Mutational analysis of a minibinder against a Vibrio response regulator

The target was a response regulator transcription factor from Vibrio, possibly a single domain of it.

Target sequence: MEQANHSGLIDSKQAVRIQSLFKLTKSETALLSHLDFCSTNAQIGERACKSEHTVKRHLRQIYKKLGVNSRVQLICKLADQTPEADHEYDKAKSHIETLAAFQRYRTGEDQRTFEETGLTPKAISDSINWSIETLSKIYLP

Starting binder sequence: QLSKKEFLEKVEEVFFRYLYRKYGSFDEEKVKKLMESGDFGDDDEANVKALRKISQKVERDVRRRR

In silico complex, binder last:
Amino acid sequence: MEQANHSGLIDSKQAVRIQSLFKLTKSETALLSHLDFCSTNAQIGERACKSEHTVKRHLRQIYKKLGVNSRVQLICKLADQTPEADHEYDKAKSHIETLAAFQRYRTGEDQRTFEETGLTPKAISDSINWSIETLSKIYLP
Amino acid sequence: QLSKKEFLEKVEEVFFRYLYRKYGSFDEEKVKKLMESGDFGDDDEANVKALRKISQKVERDVRRRR
Repeated sequence: MEQANHSGLIDSKQAVRIQSLFKLTKSETALLSHLDFCSTNAQIGERACKSEHTVKRHLRQIYKKLGVNSRVQLICKLADQTPEADHEYDKAKSHIETLAAFQRYRTGEDQRTFEETGLTPKAISDSINWSIETLSKIYLP
Repeated sequence: QLSKKEFLEKVEEVFFRYLYRKYGSFDEEKVKKLMESGDFGDDDEANVKALRKISQKVERDVRRRR
């Protein structure tokens, strides 16, 4: 199954939390699930079946309710409202993917050169350090 | 209103999370320089276009490493 539910700014659970905190309408809340950094208002409208003008108007109402003035300010505020568990999940996933890619390279399953893998020594080191810290917290309190 | 430094730090954190989620890895120093040189302000569409341009550069870089 093609996954696309992690490419947006917030998931549906986070959107419901934001709706409750800032008293967004159902329409405004639905629009949040279509936002990301890179989508134009026209692209958001296509996904939400709304005109670009309607998207811009809804965003302005969302900005007023959240006390922000722009999409980038909205994005920063939504990040501040994201539960810490969601941040830890995203961080863990990124480190696991880095280590899995390195293991495929190291064992020869991925026969590309190190440069072709897209890995860097820094990314690998960061993921190893994260793993040590995480396992230590679980098993060496 | 956040200072430009505070704004860039917050956006960078969230934008890096987005980029890692979408592409797995990228040249962080290159992206930091692009964001620092960007003219981020109150124009919503301009800010989105600037971030989109950076994301497109990351996508191109990732594809060349395949």

All structures and binding effects described here were computed, and experiments might show something different.

The first variant, Y18M, was predicted to bind about as well as the starting design. In the binder's first helix, Y18 had packed against target D36, F37 and C38. Methionine kept F37 and C38 but exchanged D36 for L9, and the binder shifted, bringing its V14 against target L9 and its Y20 and E28 to target K91. These gains may have offset the loss of the ring. The starting sequence remained the working design.

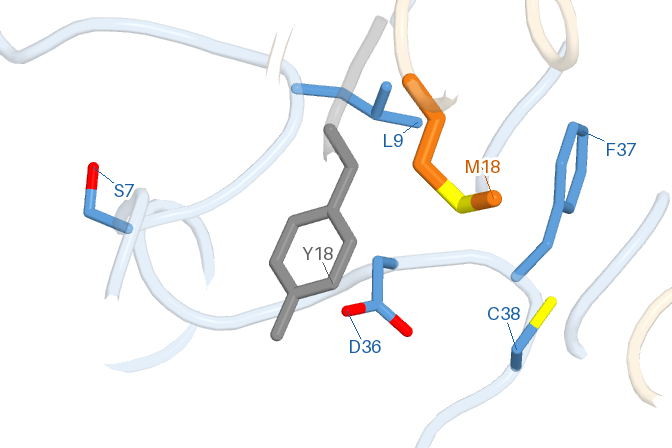
Y18M beside target S7, L9, D36, F37 and C38, with the old side chain in gray, the new one in orange and target residues in blue. Each close-up shows one of several predicted models, with close polar atoms joined by dashes; the discussion ignores those that don't recur across predictions.

E28L, in the second helix, left the modelled interaction essentially unchanged. Neither glutamate nor leucine held a steady contact with the target, which probably explains the indifference. Contacts appeared elsewhere, including a salt bridge from binder R17 to target D90, but brought no net benefit, and the mutation was not kept.

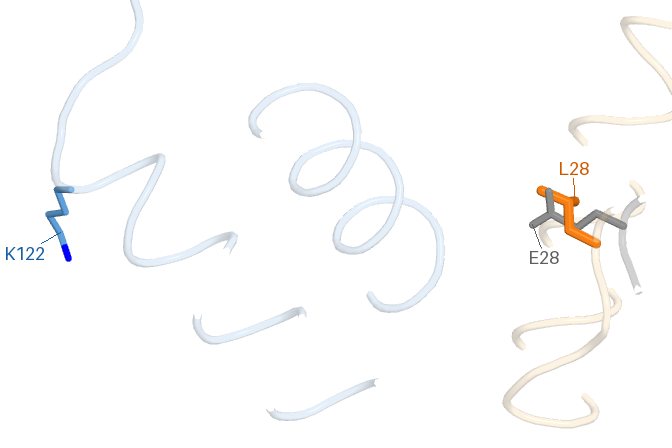
E28L shown with target K122.

With V14L, the binder was predicted to bind more tightly. V14, in the first helix, had touched target F37 and A79. The longer leucine retained both and also reached I75 and C76, although binder V11 lost its contact with C76. Leucine seemed to fill this hydrophobic patch more completely, and the variant became the working design.

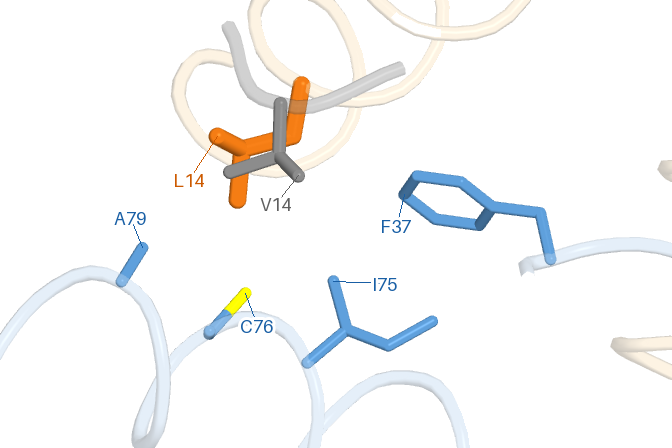
V14L among target F37, I75, C76 and A79.

Adding V11L, one helical turn away, made the modelled interaction much stronger. Valine had packed only on target V72, whereas leucine spanned V72 and F37. A hydrogen bond also formed between binder D42 and target Q73. The extra carbon probably buried more of the same nonpolar surface, and V11L was carried forward.

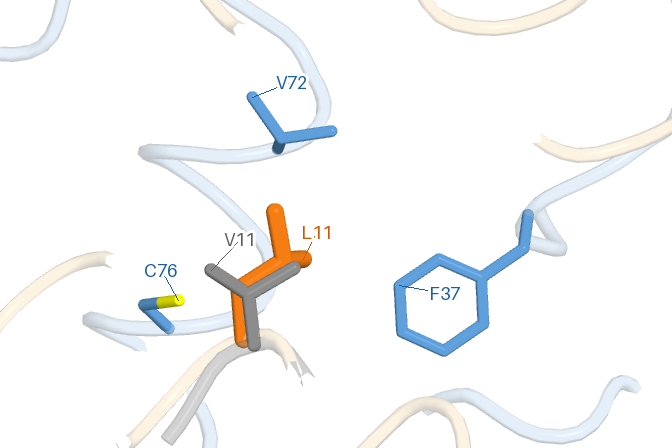
V11L with target F37, V72 and C76.

F7L was predicted to bind far more weakly and was discarded. Leucine at this first-helix position touched the same target residues as phenylalanine, V72, Q73 and C76, while the hydrogen bond from binder D42 to target Q73 disappeared. The contacts alone did not readily explain so large a drop, but a broad, flat ring may cover this surface better than a smaller, branched side chain.

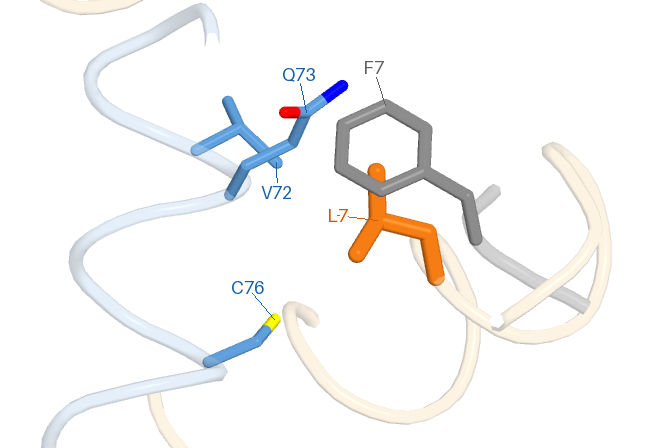
F7L against target V72, Q73 and C76.

N47D, in the third helix, was predicted to be severely damaging. N47 had packed on target V72, and with aspartate the binder could no longer be placed reliably on the target. A negative charge beside a nonpolar side chain may have been costly in this particular design, although there was no dependable structure to confirm it. Asparagine was retained.

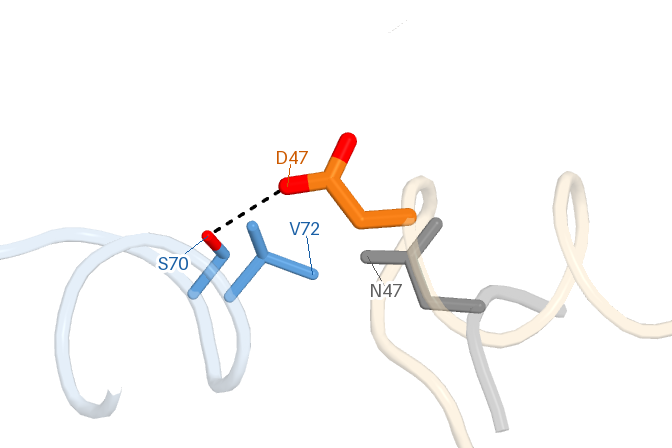
N47D near target S70 and V72.

The combination R17Q+D44L+R52H underperformed badly in silico and was dropped. Binder R17 had lacked a steady contact and R52 had packed on target C38. D44, in the third helix, had hydrogen-bonded to target Y63 and the backbone of R71 while lying against S70. The variant had no credible binding mode. Loss of the D44 hydrogen bonds was a plausible cause, but the three mutations could not be separated.

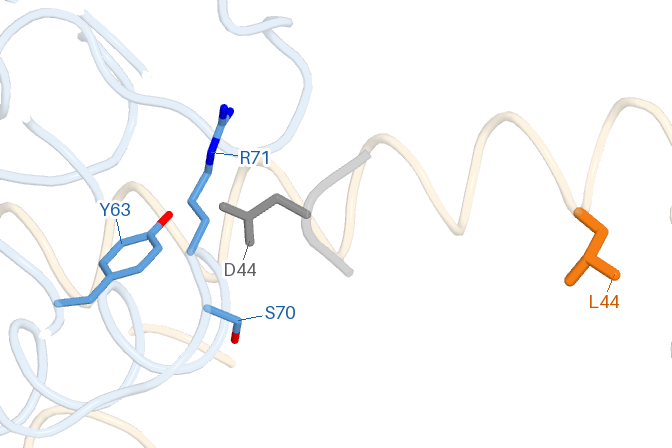
D44L with target Y63, S70 and R71, the variant overlaid on the earlier design's pose.

D44I alone was also predicted to bind much worse, and it was not adopted. Its placement on the target was again uncertain. Isoleucine cannot accept hydrogen bonds from the target's Y63 hydroxyl or R71 backbone, so this site appeared to need a polar partner. Replacing D44 with a hydrophobic residue was thus enough to spoil the model.

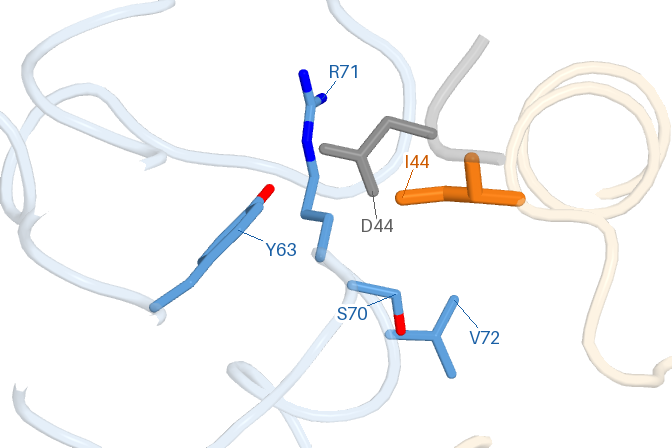
D44I beside target Y63, S70, R71 and V72.

For K10Y+L11W+D42Y, the modelled interaction became far weaker. In the working design, K10 had rested on target C76, L11 on F37 and V72, and the loop residue D42 had hydrogen-bonded to Q73. No trustworthy complex emerged with aromatic rings at all three positions. Crowding was a possible reason, though no single mutation could be blamed, and none was kept.

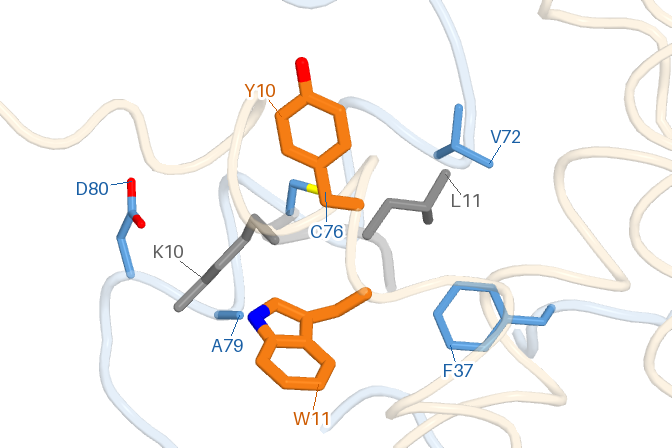
L11W and K10Y with target F37, V72, C76, A79 and D80, the variant overlaid on the earlier design's pose.

L14I was predicted to be highly damaging. Leucine had contacted target F37, I75, C76 and A79, whereas its isomer left the binder without a well-defined position. Isoleucine, like the original valine, branches next to the backbone, so shape probably mattered here as well as hydrophobicity. L14 stayed in the working design.

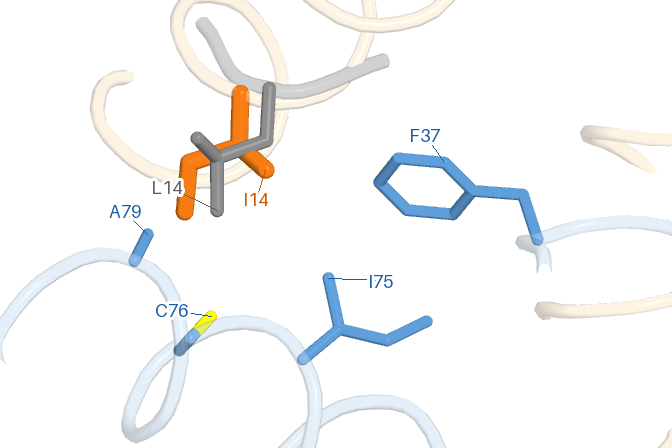
L14I among target F37, I75, C76 and A79.

The V48I variant was predicted to bind much more weakly and was set aside. V48, in the third helix, had packed on target C38, and no reliable arrangement was found with isoleucine. The space against this target loop may have been too tight for an additional methyl group.

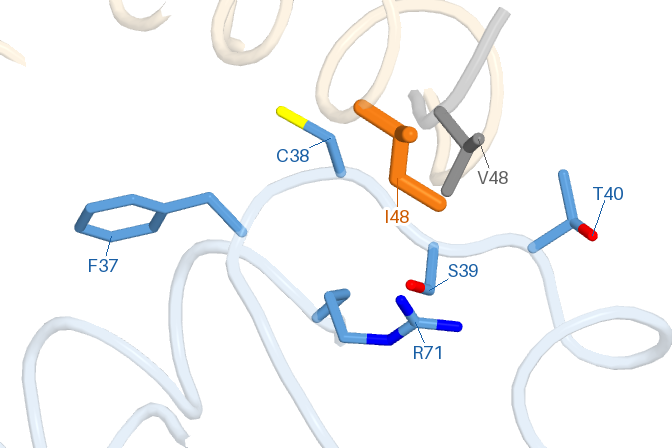
V48I with target F37, C38, S39, T40 and R71.

R52S, a turn further along that helix, underperformed by a wide margin in silico. Serine still touched target C38, as arginine had, but binder D42 lost its hydrogen bond to target Q73 and binder D44 no longer packed on target Y63. The long arginine may have helped to seat the third helix, although the local contacts did not show how. R52 was kept.

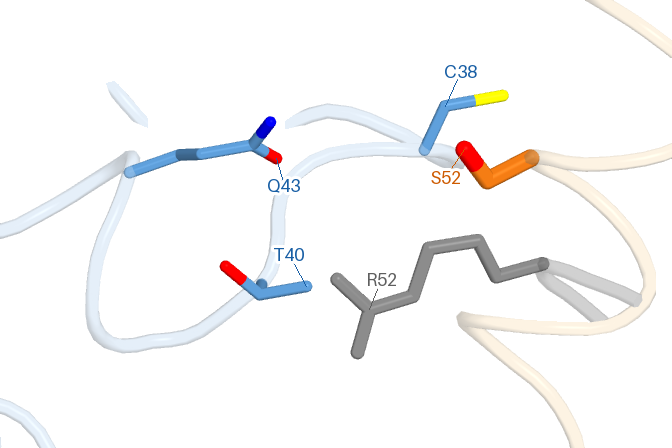
R52S near target C38, T40 and Q43.

D42N was predicted to be tolerated, with no clear gain. Asparagine in this binder loop preserved the hydrogen bond that aspartate had made to target Q73, suggesting that the negative charge was dispensable. The working design was unchanged.

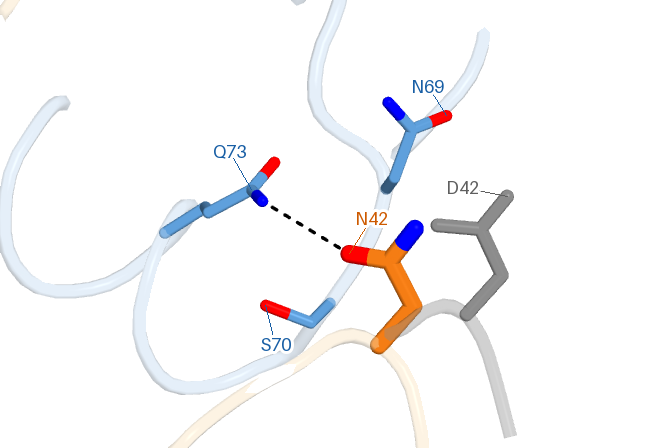
D42N with target N69, S70 and Q73.

F7K made the modelled interaction drastically weaker and was rejected. Phenylalanine had covered target V72, Q73 and C76, while the lysine variant could not be positioned with any certainty. A flexible, charged side chain was presumably a poor match for this largely nonpolar surface. Together with F7L, the result pointed to a preference for the aromatic ring.

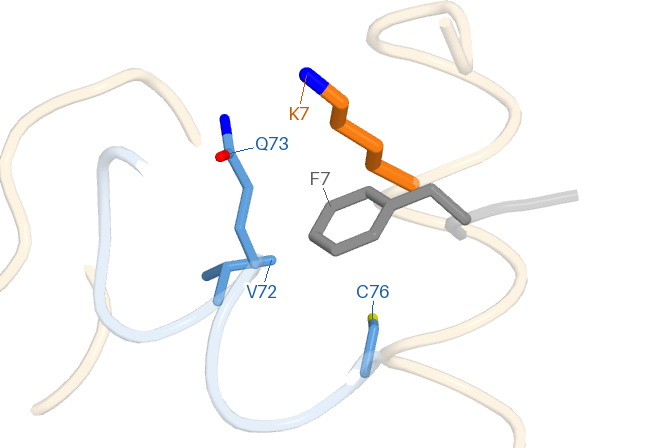
F7K against target V72, Q73 and C76.

F16I+Y18W+L51F outperformed the working design in silico. W18 kept the tyrosine's packing on target D36, F37 and C38 and added a hydrogen bond to the backbone of S7, for which the indole NH is a suitable donor. In the third helix, F51 reached target V72 as well as F37, which L51 had already touched. I16 only grazed target Y89, where F16 had made no steady contact, and binder L14 lost its contact with target F37. The larger rings at 18 and 51 were plausible sources of the gain, but neither was tested alone. All three mutations entered the working design.

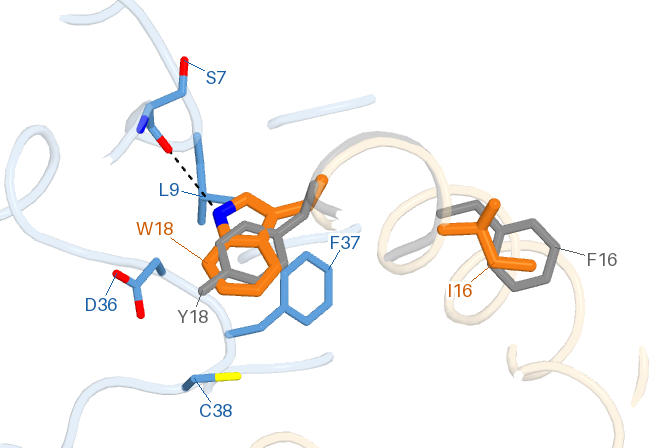
Y18W and F16I with target S7, L9, D36, F37 and C38, the old binder overlaid on the new pose.

N47D, tried again on this new background, was predicted to bind about equally well. Aspartate packed on target V72 just as asparagine had. Binder V48 gained a contact with target R71, and the hydrogen bond from binder D42 to target Q73 was lost. The earlier penalty therefore depended on context, and the revised interface may have been better able to absorb the charge. The mutation was not kept.

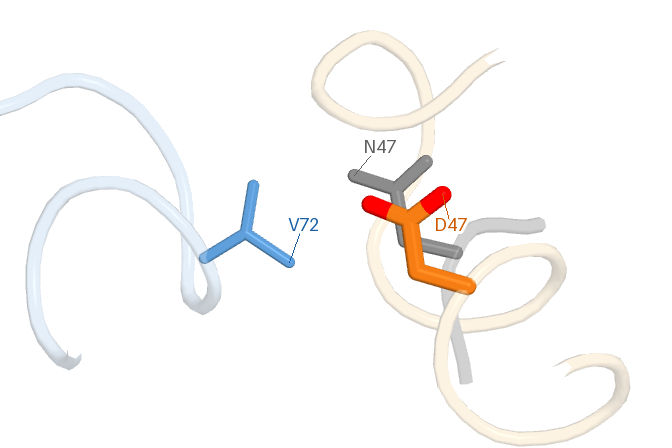
N47D beside target V72.

S25P had no appreciable effect on predicted binding. Neither residue made a steady target contact from this binder loop, which apparently accommodated the more rigid proline. Serine remained in the working design.

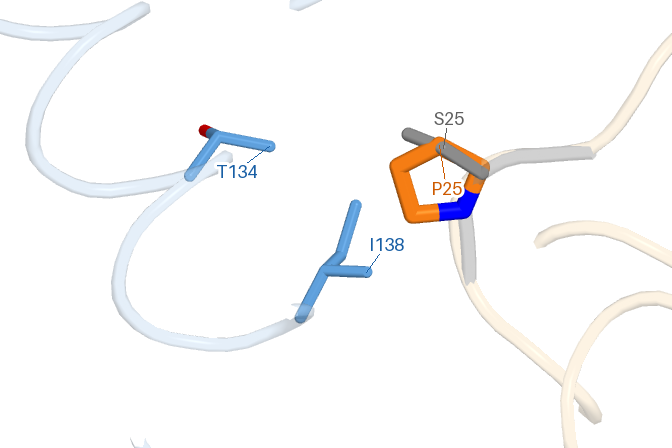
S25P with target T134 and I138, the old binder overlaid on the new pose.

G38V+E45D+N47D was predicted to bind far worse and was not carried forward. Binder position 38, in a loop, made no steady contact before or after. D45 no longer sat near the like charge of target E52, but D47 lost the packing on target V72. The binder shifted, breaking the hydrogen bonds from its D42 to target Q73 and from its D44 to target Y63 and R71, and bringing its R52 near the positive target R71. Since N47D alone had been tolerated here, the other mutations or the combination were implicated. Valine may have strained a loop suited to glycine.

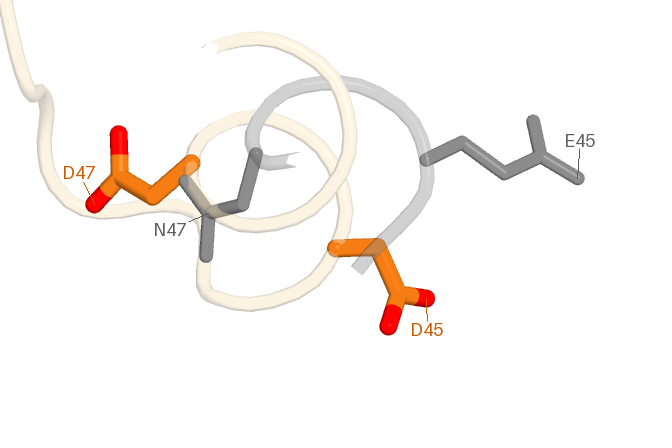
N47D and E45D, the old binder overlaid on the new pose, with no target residue close enough to be drawn.

The best design overall carried V11L+V14L+F16I+Y18W+L51F. It was predicted to bind far more tightly than the starting design, and its interface was modelled with confidence.

Final binder sequence: QLSKKEFLEKLEELFIRWLYRKYGSFDEEKVKKLMESGDFGDDDEANVKAFRKISQKVERDVRRRR

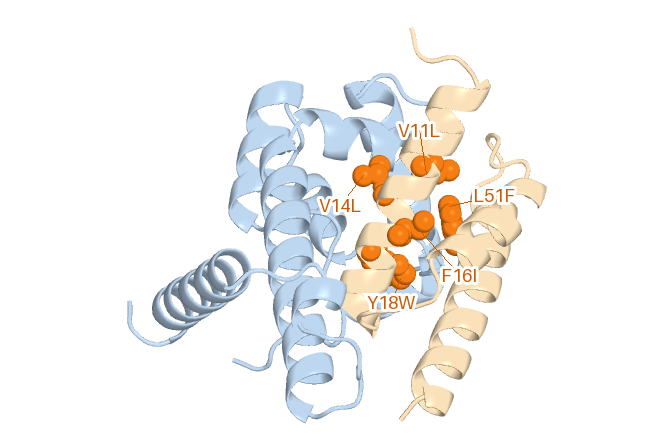
The final complex, with the target in pale blue, the binder in pale orange and side chains that differ from the start as orange spheres.

Overall, the predictions favored close hydrophobic packing on the target surface formed by F37, V72, I75, C76 and A79. On the binder, this meant phenylalanine at 7 and leucine at 11 and 14, with W18 and F51 favored as part of a joint change. Beside that surface, the models preferred D44 for hydrogen bonds to target Y63 and the R71 backbone, and a compact V48 against target C38. They also preferred R52, which in the final model hydrogen-bonded to target Q43 and the C38 backbone. Binder positions 25 and 28 tolerated the substitutions tried, and either aspartate or asparagine served at 42. The predictions argued against leucine or lysine at 7, β-branched residues at 14, a hydrophobic residue at 44, extra bulk at 48, serine at 52 and aromatic rings at 10, 11 and 42 together. Aspartate at 47 offered no predicted gain and was tolerated in only one context.